Substitutions in a nanobody directed against a DUF493 domain

The site on this DUF493 domain-containing protein from Ignavibacteriota poses a mixed chemical problem. A helix presents aliphatic side chains among glutamates, while the neighbouring strand offers backbone groups that need hydrogen-bond partners once water is displaced. A binder must cover the nonpolar surface without stranding the polar groups. All structures and effects described here are unverified predictions from a structural model.

Target sequence: MIIGEGNKKPNIEYPCKWTFKVIGNDLEKMIAAMEEVSTGFDYEITSSNISKKGNYFSMNLIVLLNSDTERISIYNLLSERPCIKYIL

Starting nanobody: QVQLVESGGGLVQAGDSLRLACAASGIISSISVIGWFRQAPGKEREYIARIIVEFGFTYYADSVKGRYTISRDNAKNTAYLQMNSLKPEDTANYYCAADTNGVLSPNANKYDYWGQGTQVTVSS

The two are predicted to dock like this:
């Protein structure tokens, strides 16, 4: 039995700009991955949020989303990329 | 501020190659990305390729992948677009653009400096 609030849907009003904080180990491949996953969306990738901690880079991907389905799809596609380690 | 001047356009035959150049001047140390775009009559501006200046990473639109190569000569502050296996569909006005705000995506509306364009016409 799963105990807690895990069944509640997020209260997100669309359309909205959603920020994925993407952490990975290969900056060149991370940029390519974010672009590939975001094809067909209004999106932005910025270097002003690039940081490095040890062997990891952190970047922001900002996407104009129209639904939870789009948000979850992008999250899952990003998480499948080997160069991407975490998504916050 | 940054100025961009394109050159190298012209009339070529299908299958030919052509090399465009984009010469940058002004506060060139502020340039984060150099991109190439094209616009055919009656169409919206289309992203082609970009190079992230700090790292030298290159990215391409699917429509030109494998046929076009972007490069940069840092000593000359000049970016190049090598276009191979040209098709009539590549006929367009070609623009170089620069971003100085650290926006790394290919979207044209994110670039703050633009050249005047150079025409490429590919006959069949």
């Amino acid at each position: 039995m799963i105990i807690g609030e895990g069944n509640k849907k997020p209260n997100i009003e669309y359309p909205c700009k959603w920020t994925f904080k993407v952490i990975g180990n290969d900056l060149e491949k991370m940029i390519a991955a974010m672009e590939e996953v975001s094809t067909g969306f209004d999106y932005e990738i910025t270097s002003s949020n690039i940081s490095k901690k040890g062997n990891y880079f952190s970047m922001n991907l900002i996407v104009l989303l129209n639904s939870d389905t789009e948000r979850i799809s992008i999250y899952n596609l990003l998480s499948e990329r080997p160069c991407i380690k975490y998504i916050l | 501020q940054v100025q961009l001047v394109e050159s190298g356009g012209g009339l070529v035959q299908a299958g030919d190659s052509l090399r465009l150049a984009c010469a940058a001047s002004g506060i060139i140390s502020s340039i984060s990305v150099i991109g190439w775009f094209r616009q055919a009559p009656g169409k919206e501006r289309e992203y082609i390729a970009r190079i992230i200046v700090e790292f030298g990473f290159t990215y391409y639109a699917d429509s030109v992948k494998g046929r076009y190569t972007i490069s940069r000569d840092n000593a000359k502050n000049t970016a190049y677009l090598q276009m191979n296996s040209l098709k009539p569909e590549d006929t367009a006005n070609y623009y170089c653009a620069a971003d100085t705000n650290g926006v790394l995506s290919p979207n044209a509306n994110k670039y703050d400096y633009w050249g005047q364009g150079t025409q490429v016409t590919v006959s069949s």

Numbering is sequential along each chain rather than by antibody convention. The binder's CDR2 lies against the target helix (Leu27 to Glu35), and its CDR3 follows the strand from Tyr43 onward. All substitutions are in the binder, and each candidate is compared with the working design, the best so far.

The first candidate combines p.Phe57Ile in CDR2 with p.Asp99Asn in CDR3. Phe57 rests on target Leu27, Glu28 and Ile31, while Asp99 has no persistent contact. The predicted call is worse. Ile57 no longer reaches Ile31, suggesting that a branched side chain covers this patch less well than a ring. Binder Ser105 also trades packing on target Tyr43 for a hydrogen bond to the Ile45 backbone.

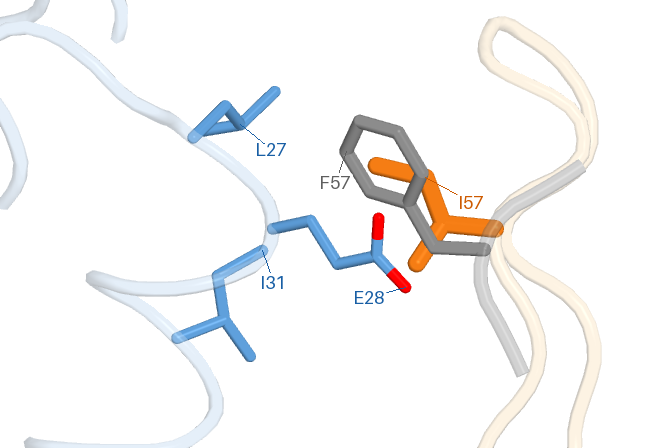
The p.Phe57Ile substitution beside target Leu27, Glu28 and Ile31, with the old side chain gray, the new one orange and target residues blue. The close-ups each come from a single predicted structure, whose polar contacts are dashed; the text follows the consensus of the predictions, so the two can differ.

Next, p.Phe57Ile is paired with p.Ile28Thr, at a CDR1 position without lasting target contact. Predicted affinity is greatly diminished. Ile57 again misses target Ile31, and binder Pro106 loses target Glu35. These changes do not obviously explain so large a decline.

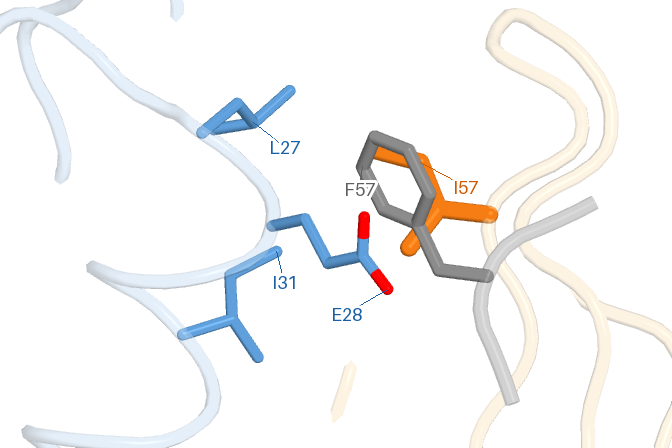
The p.Phe57Ile substitution with target Leu27, Glu28 and Ile31.

Another candidate joins p.Phe57Ile to p.Pro106Tyr, replacing a CDR3 proline that lies against target Glu35 and Tyr43. This variant is expected to bind far less avidly. It has no reliable pose, so contacts cannot apportion the loss.

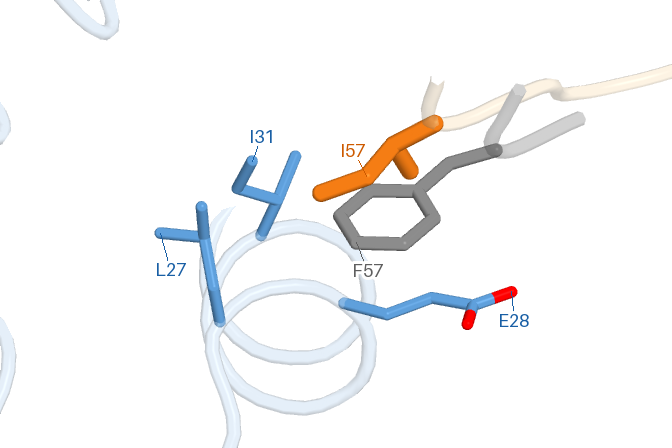
The p.Phe57Ile substitution near target Leu27, Glu28 and Ile31.

The following pair is p.Phe55Tyr, where the CDR2 ring touches target Leu27, and p.Ala108Glu, at a CDR3 position with no steady contact. What it produces is tighter predicted binding, and it becomes the working design. Tyr55 keeps Leu27, Glu108 finds no regular partner, and binder Ser105 gains packing on target Ile45. These modest differences do not reveal which substitution helps.

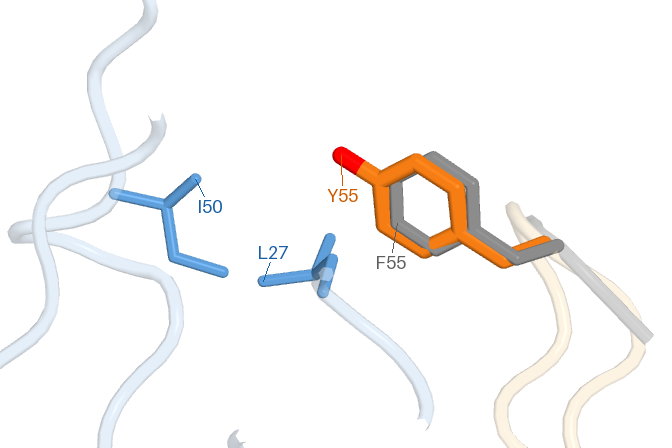
The p.Phe55Tyr substitution with target Leu27 and Ile50.

On this background, p.Phe57Ile and p.Pro106Tyr are tried again; Phe57 now touches target Leu27 and Glu28, and Pro106 touches Tyr43. With both substitutions, the complex is predicted to be less stable. Ile57 keeps those neighbours, and Tyr106 packs against Glu35 and bonds to it through its own backbone. However, binder Ser105 and Asn107 lose contacts with target Tyr43, perhaps loosening the hold on the strand.

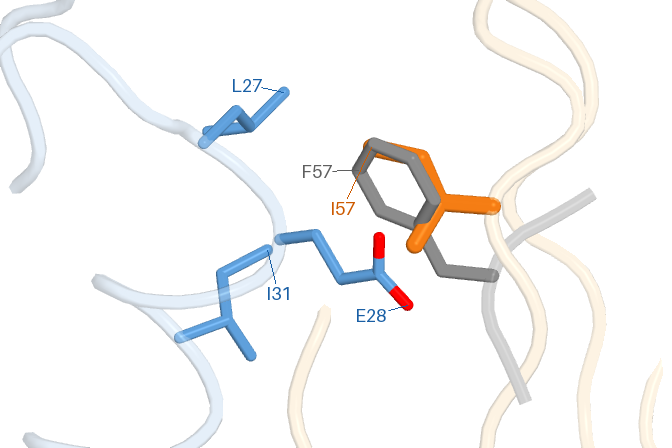
The p.Phe57Ile substitution alongside target Leu27, Glu28 and Ile31.

Both loops change with p.Tyr59Phe and p.Gly102Ser. In CDR2, Tyr59 hydrogen-bonds to the backbone of target Glu28 and covers Ile31 and Ala32; in CDR3, Gly102 bonds through its backbone to target Ser47. The computed verdict is worse. Phe59 keeps the packing but lacks the bonding hydroxyl, Ser102 only grazes the strand, and binder Asn107 loses its bond to target Tyr43. Any of these lost bonds could contribute.

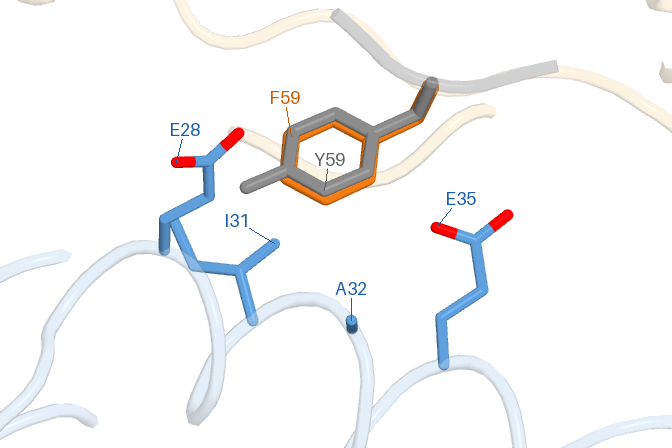
The p.Tyr59Phe substitution with target Glu28, Ile31, Ala32 and Glu35.

The substitutions p.Tyr55Gly and p.Asn107Asp alter the ring on target Leu27 and a CDR3 amide bonded to the target Tyr43 backbone. Modelled affinity falls sharply, and no dependable pose emerges. Glycine plausibly leaves Leu27 uncovered, while aspartate cannot donate a side-chain hydrogen bond and brings negative charge near target Asp42 and Glu44.

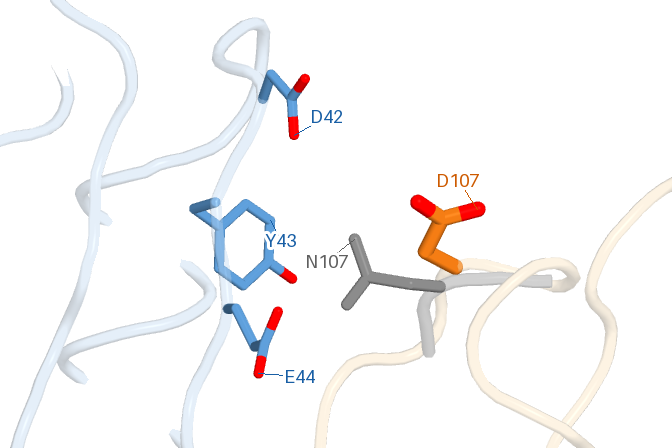
The p.Asn107Asp substitution, overlaid on the earlier design's pose, with target Asp42, Tyr43 and Glu44.

Next come p.Tyr55Arg, again over target Leu27, and p.Ser105Phe, replacing a serine that nestles against target Tyr43, Glu44 and Ile45 and bonds to the Ile45 backbone. The variant is predicted to bind far less avidly, and its placement is uncertain. Arginine may suit leucine poorly, and phenylalanine may be too bulky for the serine's space.

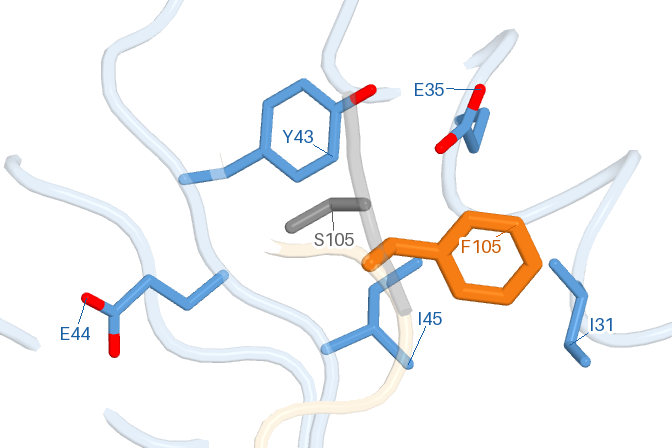
The p.Ser105Phe substitution with target Ile31, Glu35, Tyr43, Glu44 and Ile45.

With p.Tyr59Leu and p.Gly102Gln, the tyrosine bonded to target Glu28 and the glycine bonded to target Ser47 change again. The result is much weaker predicted binding, without a trustworthy pose. Leucine lacks both ring and hydroxyl, which may cost packing as well as the bond, although glutamine could share responsibility.

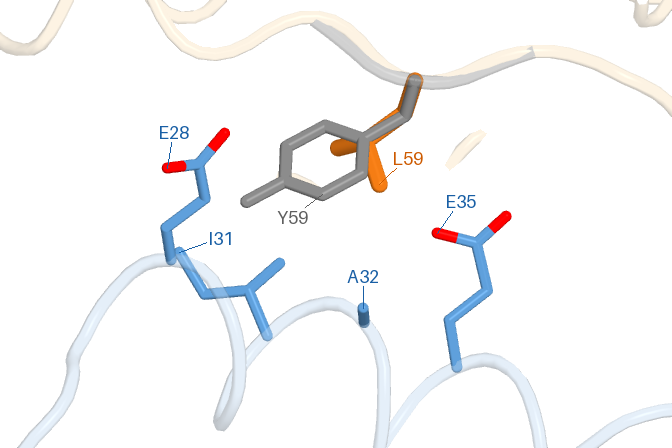
The p.Tyr59Leu substitution, overlaid on the earlier design's pose, with target Glu28, Ile31, Ala32 and Glu35.

The pair p.Gly102His and p.Asn107Gln replaces the CDR3 residues bonded to target Ser47 and Tyr43, respectively. With these, the complex is expected to be about as stable as before, and the working design stands. His102 keeps the backbone pairing with Ser47 and touches Ser48, while Gln107 retains the bond to Tyr43 and packs against it. Binder Ser105 loses packing on target Ile45. Larger residues therefore seem tolerable at both positions when the hydrogen bonds survive.

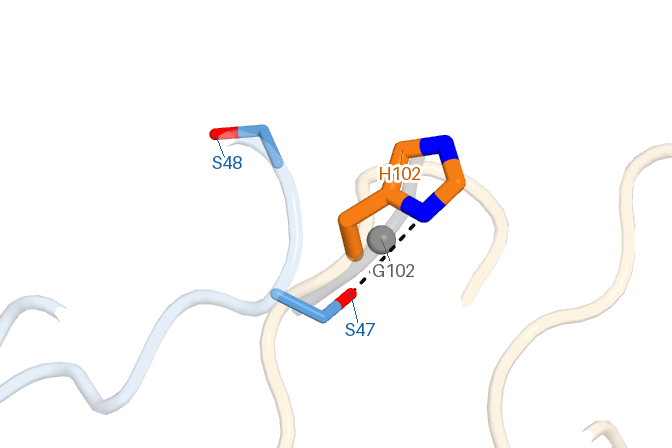
The p.Gly102His substitution with target Ser47 and Ser48.

Within CDR2, p.Ile52Leu changes a residue that only brushes target Ile31, and p.Phe57Tyr adds a hydroxyl to the ring on Leu27 and Glu28. The predicted call is much worse. Both replacements keep the same neighbours, so the contacts leave this result unexplained.

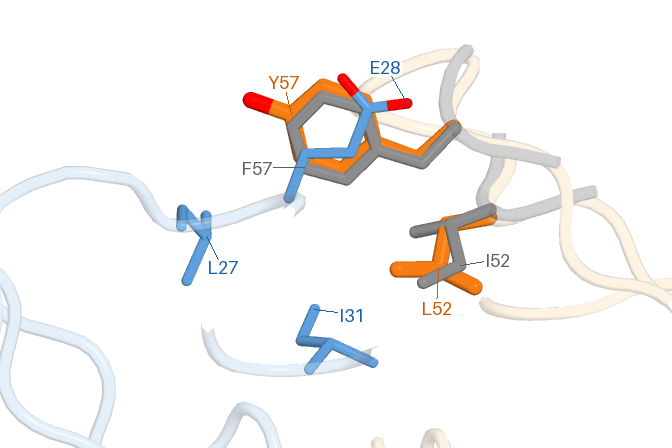
The p.Phe57Tyr and p.Ile52Leu substitutions with target Leu27, Glu28 and Ile31.

A further candidate carries p.Arg50Ser and p.Leu104Trp. Arg50 in CDR2 forms a salt bridge with target Glu35; Leu104 in CDR3 pairs with the target Ile45 backbone and packs on Ile45 and Ser47. Predicted affinity is greatly diminished, and the pose is unresolved. Serine cannot supply the positive charge, and tryptophan may crowd the strand.

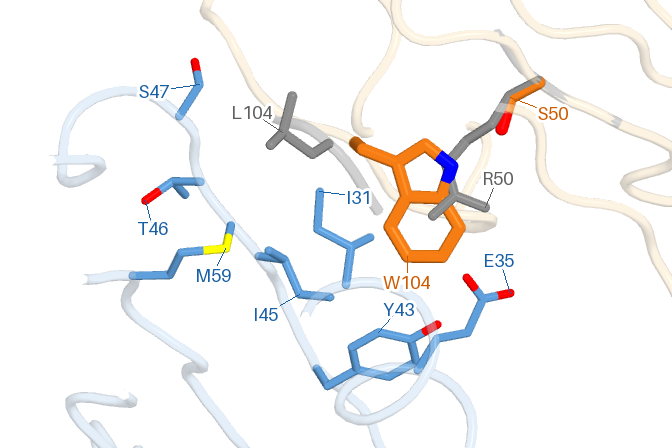
The p.Leu104Trp and p.Arg50Ser substitutions, overlaid on the earlier design's pose, with target Ile31, Glu35, Ile45 and Met59.

The p.Pro106Tyr substitution, at the proline touching target Tyr43, now accompanies p.Val33Gln, at a CDR1 position without persistent contact. This variant is predicted to bind more avidly and becomes the working design. Gln33 gains no steady partner, but Tyr106 packs on Glu35 and Tyr43 and bonds to Tyr43 through its backbone. Binder Ser105 also bonds to Tyr43, Asn107 shifts its bond to the target Phe41 backbone, and Lys110 gains a salt bridge with target Asp42, while some packing on Ile45 and Ser47 is lost. The earlier losses with Tyr106 may thus reflect its partner Ile57, although Gln33 could also matter here.

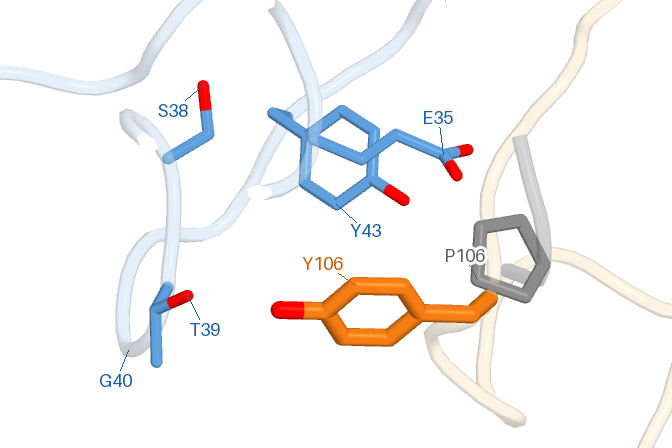
The p.Pro106Tyr substitution with target Glu35, Ser38, Thr39, Gly40 and Tyr43.

Next, p.Ile28Thr and p.Asp99Asn are combined, neither original residue having a lasting target contact. Together they produce tighter predicted binding, and both are carried forward. The new residues make no steady contacts either, so any benefit is presumably indirect. Each previously lost only in the company of Ile57, which strengthens the case against that residue.

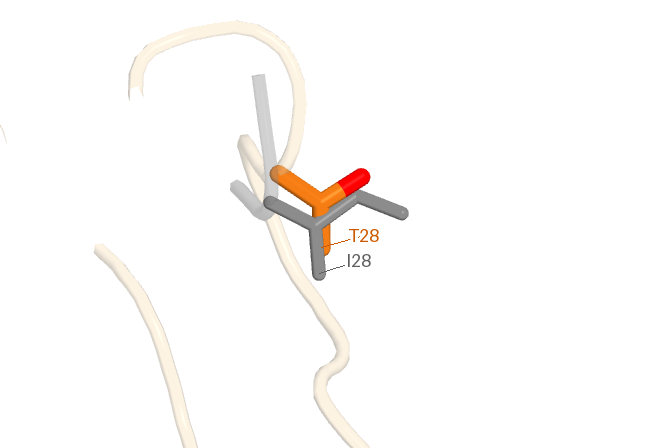
The p.Ile28Thr substitution, with no target residue near enough to be drawn.

In CDR3, p.Val103His replaces a valine resting on target Glu44, and p.Leu104Phe replaces the leucine paired with and packed against target Ile45. With both, the modelled complex is less stable. His103 bonds to Glu44 and touches Thr46, and Phe104 keeps Ile45 while reaching target Met59. Binder Lys110, however, loses its salt bridge with Glu44, which may outweigh the added contacts.

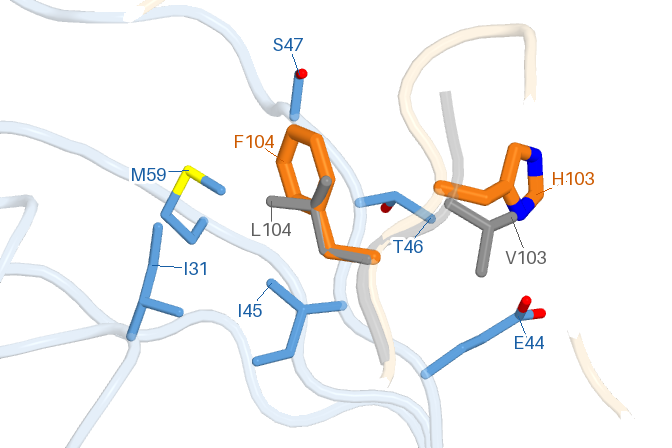
The p.Leu104Phe and p.Val103His substitutions with target Glu44, Ile45, Thr46 and Met59.

The pair p.Arg50Asn and p.Phe57Glu replaces the partner of target Glu35 and the ring over target Leu27, Glu28 and Ile31. The computed call is far worse, with no credible pose. Removing a positive charge and adding a negative one probably suits this acidic, partly nonpolar helix poorly.

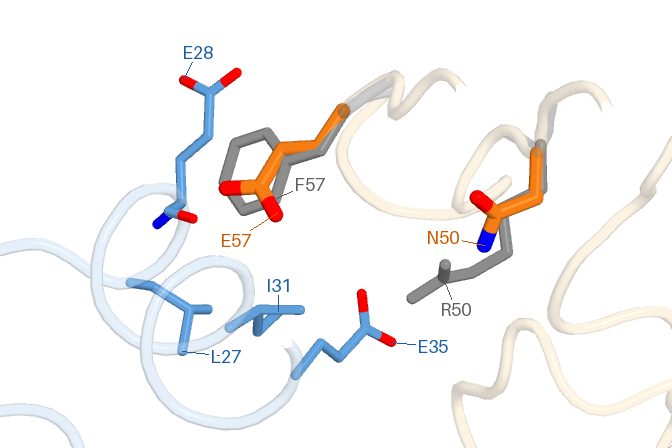
The p.Phe57Glu and p.Arg50Asn substitutions, overlaid on the earlier design's pose, with target Leu27, Glu28, Ile31 and Glu35.

The best design overall carries p.Ile28Thr, p.Val33Gln, p.Phe55Tyr, p.Asp99Asn, p.Pro106Tyr and p.Ala108Glu. It is predicted to bind far better than the starting nanobody, with a confidently modelled interface.

Final nanobody: QVQLVESGGGLVQAGDSLRLACAASGITSSISQIGWFRQAPGKEREYIARIIVEYGFTYYADSVKGRYTISRDNAKNTAYLQMNSLKPEDTANYYCAANTNGVLSYNENKYDYWGQGTQVTVSS

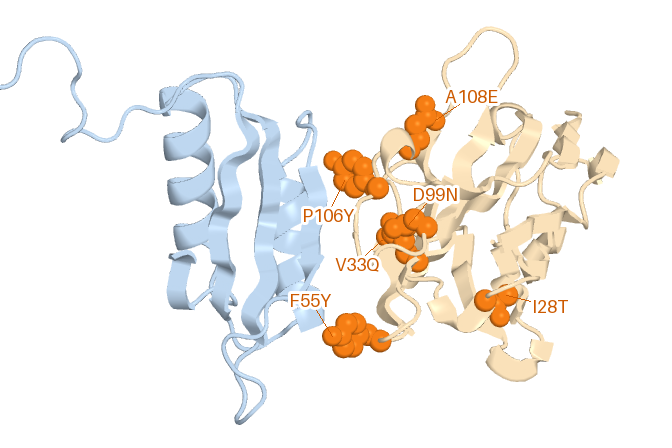
The whole final complex, with the target pale blue, the binder pale orange and side chains differing from the start as orange spheres.

Against the target helix, the predictions favor an aromatic ring at binder position 55 over Leu27, Phe57 and Ile52 beside Ile31, Tyr59 with its hydroxyl on the Glu28 backbone, and Arg50 opposite Glu35. Along the target strand and adjoining loop, they favor binder Val103 and Leu104 against Glu44 and Ile45, a small polar residue at 105, Tyr106 against Glu35 and Tyr43, an amide at 107, and Lys110 between Asp42 and Glu44. They disfavor replacing Phe57, removing the positive charges or backbone-directed hydrogen bonds, adding acidic residues opposite the target's carboxylates, and placing bulky rings at 104 or 105. Because substitutions are tested in pairs, each individual preference remains an inference.